Client: The target is a monooxygenase from Alphaproteobacteria: MITALFQFKVKDGTTRDEVFINIKNVEPKFEGVAGFIRTNFVFNGKRGIGGGVYTWETREAAEKVYAEGGPWREAIRTLYGVDPDITIFETPVIVDNEQNEIKSAA

The starting design is a 69-residue minibinder: SDELERALRGFSDRELLALLALEWFFGFANLMINRDPDDDSTIEELARRVEERLAESEARYERVIARRQ

Folding the sequences together gives this model.
Amino acid sequence: MITALFQFKVKDGTTRDEVFINIKNVEPKFEGVAGFIRTNFVFNGKRGIGGGVYTWETREAAEKVYAEGGPWREAIRTLYGVDPDITIFETPVIVDNEQNEIKSAA
Amino acid sequence: SDELERALRGFSDRELLALLALEWFFGFANLMINRDPDDDSTIEELARRVEERLAESEARYERVIARRQ
């Protein structure tokens, strides 16, 4: 299991309501997508930092997608002119108290 | 030639659906990172422009998946 942390600085003057509108526009595209265990969209209004926290079922898929210089990531950077701060973590364990589940990496 | 469409051919159908979701995330991240201070458009108007671009890009994913059947 892999957890990816995406962070970016929102443009100065962007309101909390504007950020939340954008999150709501993105959220439906993550519903029912196989390979994502959990998606959290995040915002720190005091620091003006937006982002996403994505937990993936397999390390191979996540590493293939997020590889620095990978063909998809480079194409996206060219198309949208964005380079968010991306940190990748191995995820040995997930504890889900709401569903009363513990998921361990094999 | 379309660099994105070529890049997509290296991914499975399952991976392509996840990549499309991430592309939506990056499209709206660009709106929030690179918002033009001289553009008087509302956030809703800007979001609609992003959605139009993403809809065209989504067609690339669909073409790659369709060719495998």
């Amino acid at each position: 299991m892999i957890t990816a942390l995406f962070q970016f600085k929102v443009k100065d003057g962007t309101t909390r309501d504007e950020v939340f509108i954008n999150i709501k526009n993105v959220e439906p595209k993550f519903e029912g997508v196989a390979g994502f265990i959990r998606t959290n969209f995040v915002f720190n209004g005091k620091r003006g930092i937006g982002g996403g926290v994505y937990t993936w079922e397999t390390r191979e898929a996540a590493e293939k997608v997020y590889a620095e210089g990978g063909p998809w990531r480079e194409a996206i950077r060219t198309l949208y002119g964005v380079d968010p701060d991306i940190t990748i973590f191995e995820t040995p364990v997930i504890v889900d108290n709401e569903q009363n589940e513990i998921k361990s990496a094999a | 030639s379309d660099e994105l469409e070529r890049a997509l051919r290296g991914f499975s159908d399952r991976e392509l659906l996840a990549l499309l979701a991430l592309e939506w995330f990056f499209g709206f991240a660009n709106l929030m990172i690179n918002r033009d201070p001289d553009d008087d458009s509302t956030i809703e108007e800007l979001a609609r422009r992003v959605e139009e671009r993403l809809a065209e890009s989504e067609a690339r994913y669909e073409r790659v998946i369709a060719r495998r059947q």

What is the site like?

Consultant: Structures and outcomes here are all computed, not measured. The binder's second helix lies across a hydrophobic patch that includes target Phe6, Phe8, Phe30, Tyr54 and Trp72. Around it, target Glu18, Lys29, Glu57 and Lys64 offer salt bridges.

Client: What does R14L/R35N do in the first round?

Consultant: Predicted binding is weaker. Binder Arg14, on helix 2, loses its salt bridge to target Glu57, and binder Arg35, in the following loop, loses its bridge to target Glu18. Neutral side chains cannot replace those charge pairs, though this round doesn't separate their costs. The starting design remains the current lead.

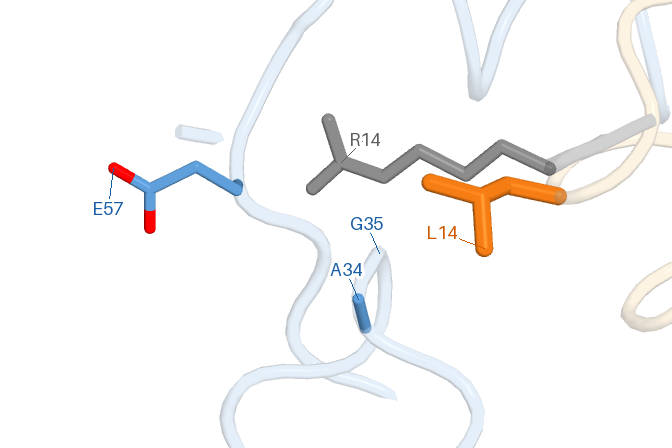
R14L near target Ala34, Gly35 and Glu57, with the old side chain gray, the new one orange and target residues blue. In every panel, a dashed line is a polar contact in that particular model; the text goes by what most predictions agree on, which may be fewer bonds.

Client: And N34L?

Consultant: The modelled interface deteriorates. Asn34, in the binder's loop, hydrogen-bonds to the backbone of target Gly81. Leucine has no polar group to offer and only grazes that spot, which probably explains the loss.

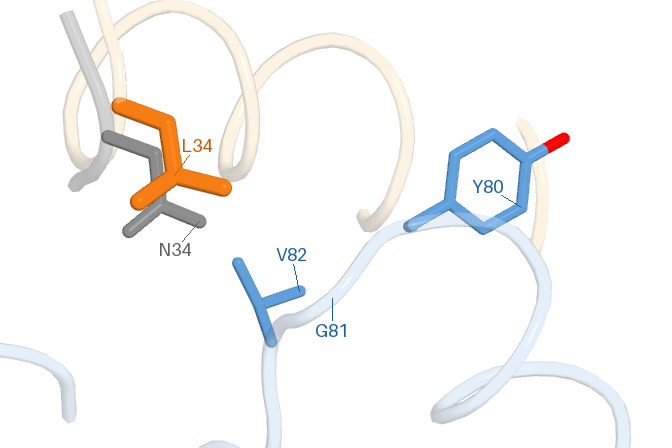
N34L beside target Tyr80, Gly81 and Val82.

Client: What about M32V/A47K?

Consultant: This pair weakens predicted binding. Met32, late in binder helix 2, reaches target Phe8, Val19 and Asn22 and shares a backbone hydrogen bond with Lys11. Valine trades these for target Val10 and Thr14, perhaps because it is short and branched. Binder Lys47, on helix 3, hardly meets the target but may share the blame.

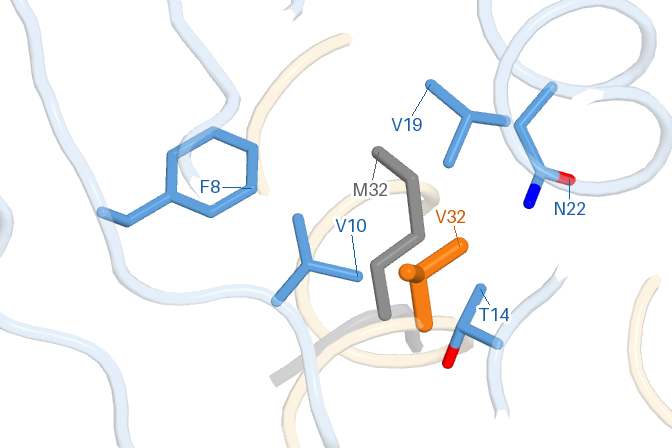
M32V among target Phe8, Val10, Thr14, Val19 and Asn22.

Client: How does R14K/F28Y fare?

Consultant: Predicted binding is about the same, so neither change is kept. Binder Lys14 preserves the bridge to target Glu57, while Tyr28, on binder helix 2, rests against target Asn22, Asn25 and Val26 as phenylalanine does.

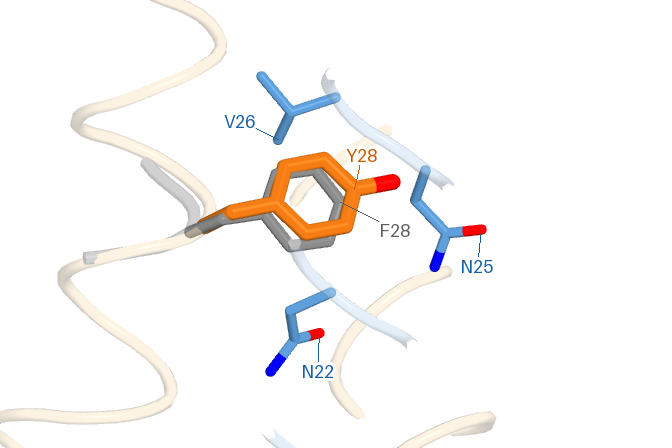
F28Y against target Asn22, Asn25 and Val26.

Client: And L8E/F25L?

Consultant: Predicted binding is far weaker, and the binder can no longer be placed reliably. In the current lead, Phe25 sits midway along helix 2 among target Phe6, Phe8, Phe30, Phe41 and Tyr54, whereas binder Leu8, on helix 1, only brushes target Trp72. Losing the ring seems the likelier cause, but the new charge could contribute.

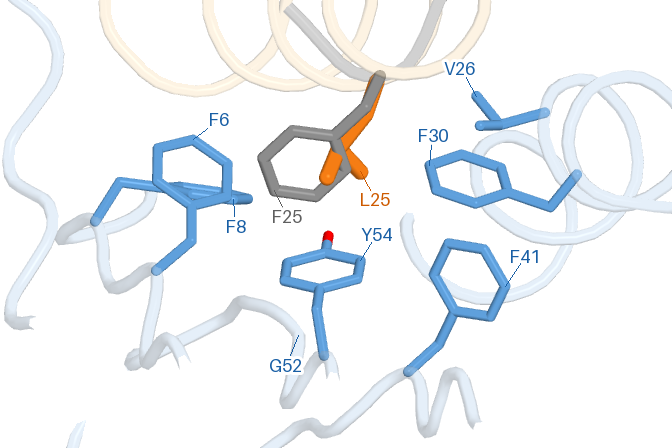
F25L amid target Phe6, Phe8, Phe30, Phe41 and Tyr54.

Client: What happens with L22M/F25H?

Consultant: The modelled interface improves, making this the current lead. Binder His25 keeps a ring against target Phe6, Phe30 and Phe41 and adds a hydrogen bond to Tyr54, plausibly satisfying a hydroxyl in oily surroundings. One turn away, binder Met22 retains most of leucine's aromatic neighbours, including target Tyr66 and Trp72. Either change could supply the gain.

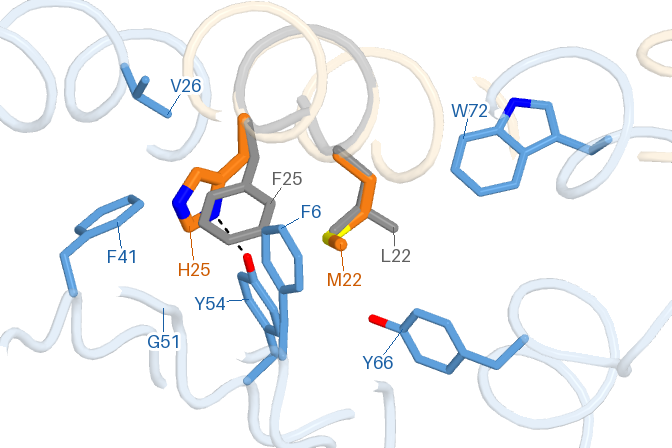
F25H and L22M with target Phe6, Phe41, Tyr54, Tyr66 and Trp72.

Client: What does E58D do?

Consultant: It makes little difference to predicted binding. The shorter acid on binder helix 3 still pairs with target Lys29, and the binder keeps Glu58.

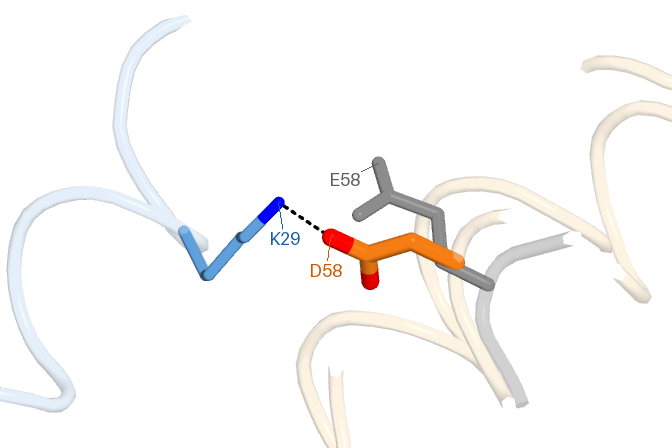
E58D beside target Lys29.

Client: How about F28Y/R35L?

Consultant: The modelled interface deteriorates sharply, leaving no trustworthy arrangement of the complex. Binder Arg35 normally holds target Glu18 and Lys11, and leucine cannot form its salt bridge. Since F28Y is tolerated in an earlier round and both rounds replacing Arg35 suffer, I suspect the arginine, although tyrosine might behave differently in this newer lead.

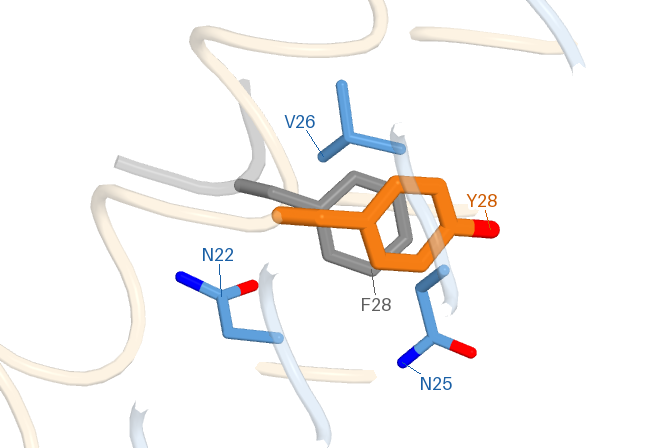
F28Y laid onto the earlier design's pose, near target Asn22, Asn25 and Val26.

Client: And N30Y?

Consultant: Predicted binding is stronger, and the change joins the current lead. On binder helix 2, Asn30 touches target Tyr80 and Val82; tyrosine keeps only Tyr80, where ring against ring may fit better. Binder Leu8, Phe11 and Leu19 also gain contact with target Pro71 while other contacts lapse, so the benefit may not be purely local.

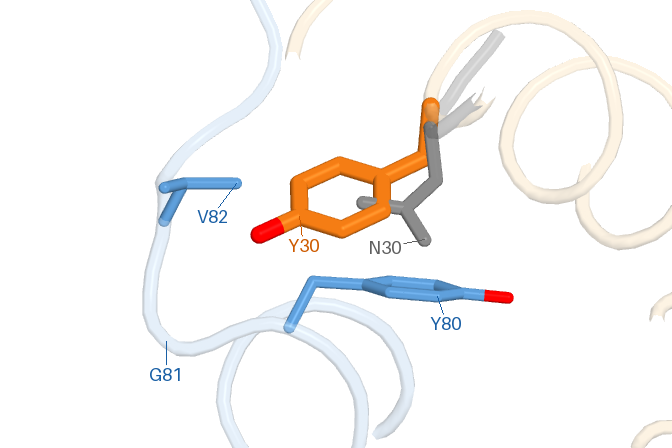
N30Y next to target Tyr80, Gly81 and Val82.

Client: What comes of A29L/A47Y?

Consultant: Much weaker predicted binding. Ala29, on binder helix 2, fits against target Phe6 and Phe8. Leucine loses Phe6 and meets target Asn22 instead, suggesting too little room. Binder Tyr47 touches target Asn25 as alanine does, though its bulk may also matter.

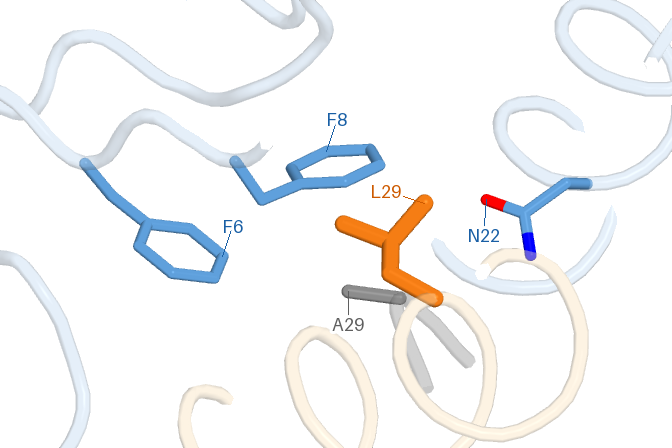
A29L by target Phe6, Phe8 and Asn22.

Client: What about L19M/M32L?

Consultant: The modelled interface improves, and both changes carry forward. Met19, on binder helix 2, keeps target Val65 and Trp72, gives up Pro71 and gains a backbone hydrogen bond with Trp72. Binder Leu32 preserves methionine's contacts, including the backbone bond to target Lys11, so it apparently has the reach valine lacks. Neither change can be credited alone.

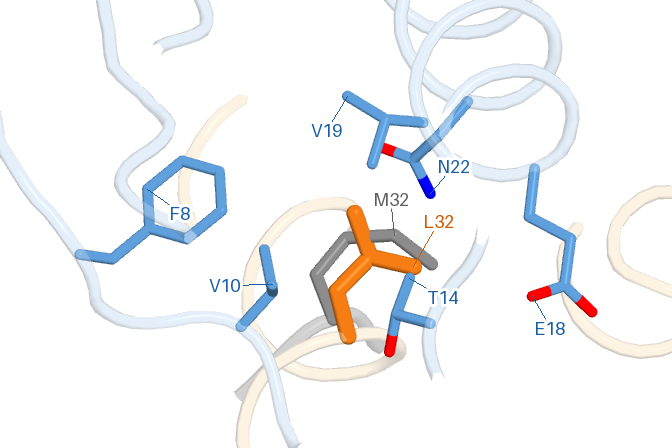
M32L among target Phe8, Val10, Val19 and Asn22.

Client: And L4K?

Consultant: Predicted binding holds level, and the current lead stands. Leu4, on binder helix 1, touches target Pro71, while lysine finds no lasting partner. That contact seems dispensable.

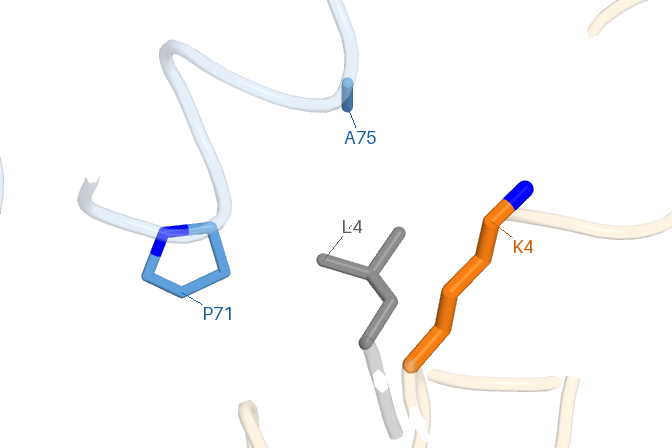
L4K near target Pro71 and Ala75.

Client: How does I33A do?

Consultant: The modelled interface is about as good, and the change is not adopted. At the end of binder helix 2, alanine gives up isoleucine's contact with target Phe8, while binder Phe28 gains packing against target Asn22, possibly compensating.

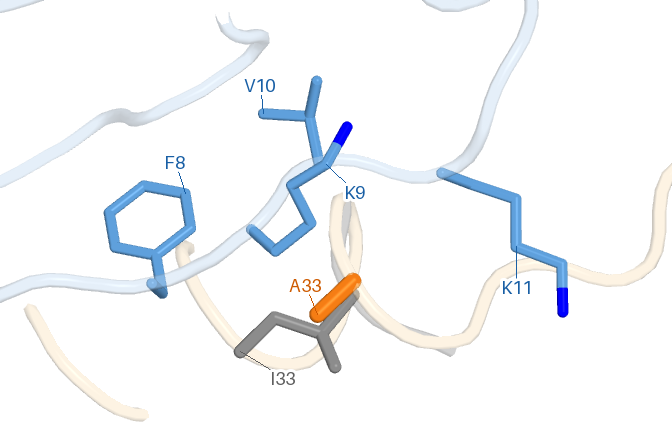
I33A beside target Phe8, Lys9, Val10 and Lys11.

Client: What does R14A/L17R do?

Consultant: Predicted binding hardly moves, so the current lead stays. Binder Ala14 still touches target Ala34 but loses the Glu57 bridge, and nearby binder position 17 only skims target Val33 with either side chain. That bridge looks optional, which points toward R35N as the first round's problem.

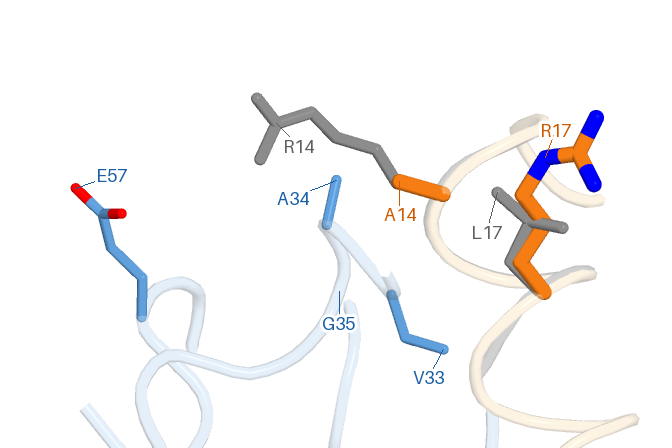
R14A and L17R near target Val33, Ala34, Gly35 and Glu57.

Client: And G10E?

Consultant: There is no appreciable shift in predicted binding. Position 10, on binder helix 1, hydrogen-bonds to target Lys64 through its backbone, which glutamate can do too. Glycine stays.

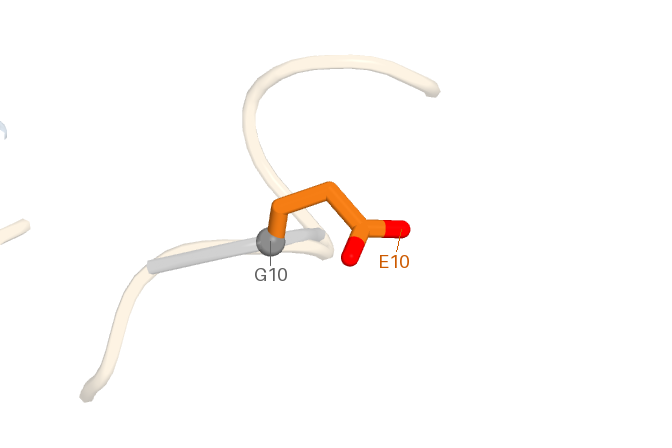
G10E, with no target residue close enough to be drawn.

Client: What about G10D/I33A?

Consultant: The modelled interface is on a par with the current lead, which is retained. Binder Asp10 keeps the backbone bond to target Lys64, and binder Ala33 again lets go of target Phe8 at no evident cost.

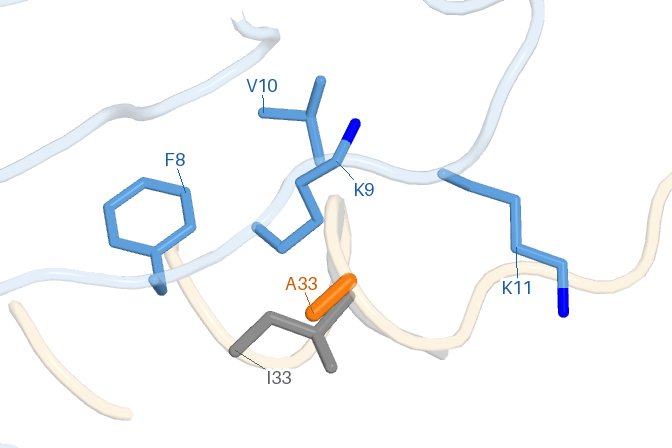
I33A with target Phe8, Lys9, Val10 and Lys11.

Client: How does A29D/A47V fare?

Consultant: Predicted binding becomes far weaker. Binder Asp29 hydrogen-bonds to target Asn22 but loses Phe6, and putting a charge against target Phe8 is probably costly. Binder Val47 loses alanine's faint touch on target Asn25. Both rounds enlarging binder Ala29 fare badly, suggesting a tight space, but both also alter position 47.

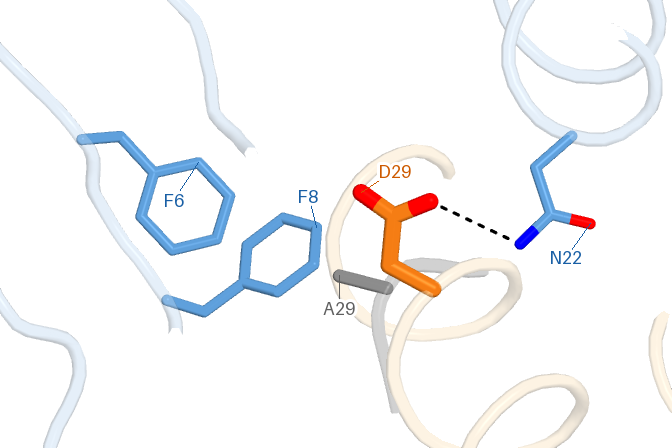
A29D by target Phe6, Phe8 and Asn22.

Client: Which design comes out best overall?

Consultant: The one carrying L19M/L22M/F25H/N30Y/M32L, with far stronger predicted binding than the start and a confidently modelled interface: SDELERALRGFSDRELLAMLAMEWHFGFAYLLINRDPDDDSTIEELARRVEERLAESEARYERVIARRQ

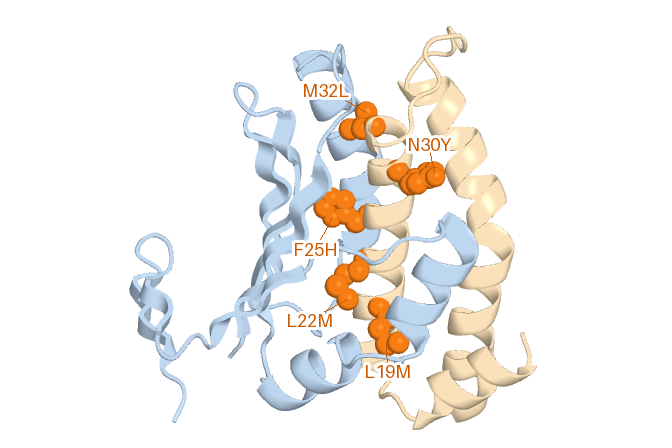
The final complex, with the target pale blue, the binder pale orange and side chains that differ from the start as orange spheres.

Client: So what does this target want from a binder?

Consultant: The predictions favor a largely hydrophobic helix 2 across the aromatic patch. On the binder, that means flexible Met19 and Met22 by target Trp72, a ring at 25 that can hydrogen-bond to target Tyr54, Tyr30 against target Tyr80, and a nonpolar side chain with leucine's reach at 32. Of these, only Tyr30 is shown to help on its own. In the binder's loop, they favor Asn34 and a positive Arg35 facing target Glu18.

Binder positions 4, 10, 14, 17, 33 and 58 appear more forgiving. Subject to the ambiguity of paired changes, the predictions argue against removing the ring at 25, adding bulk or charge at 29, using valine at 32, or stripping the loop of its polar contacts.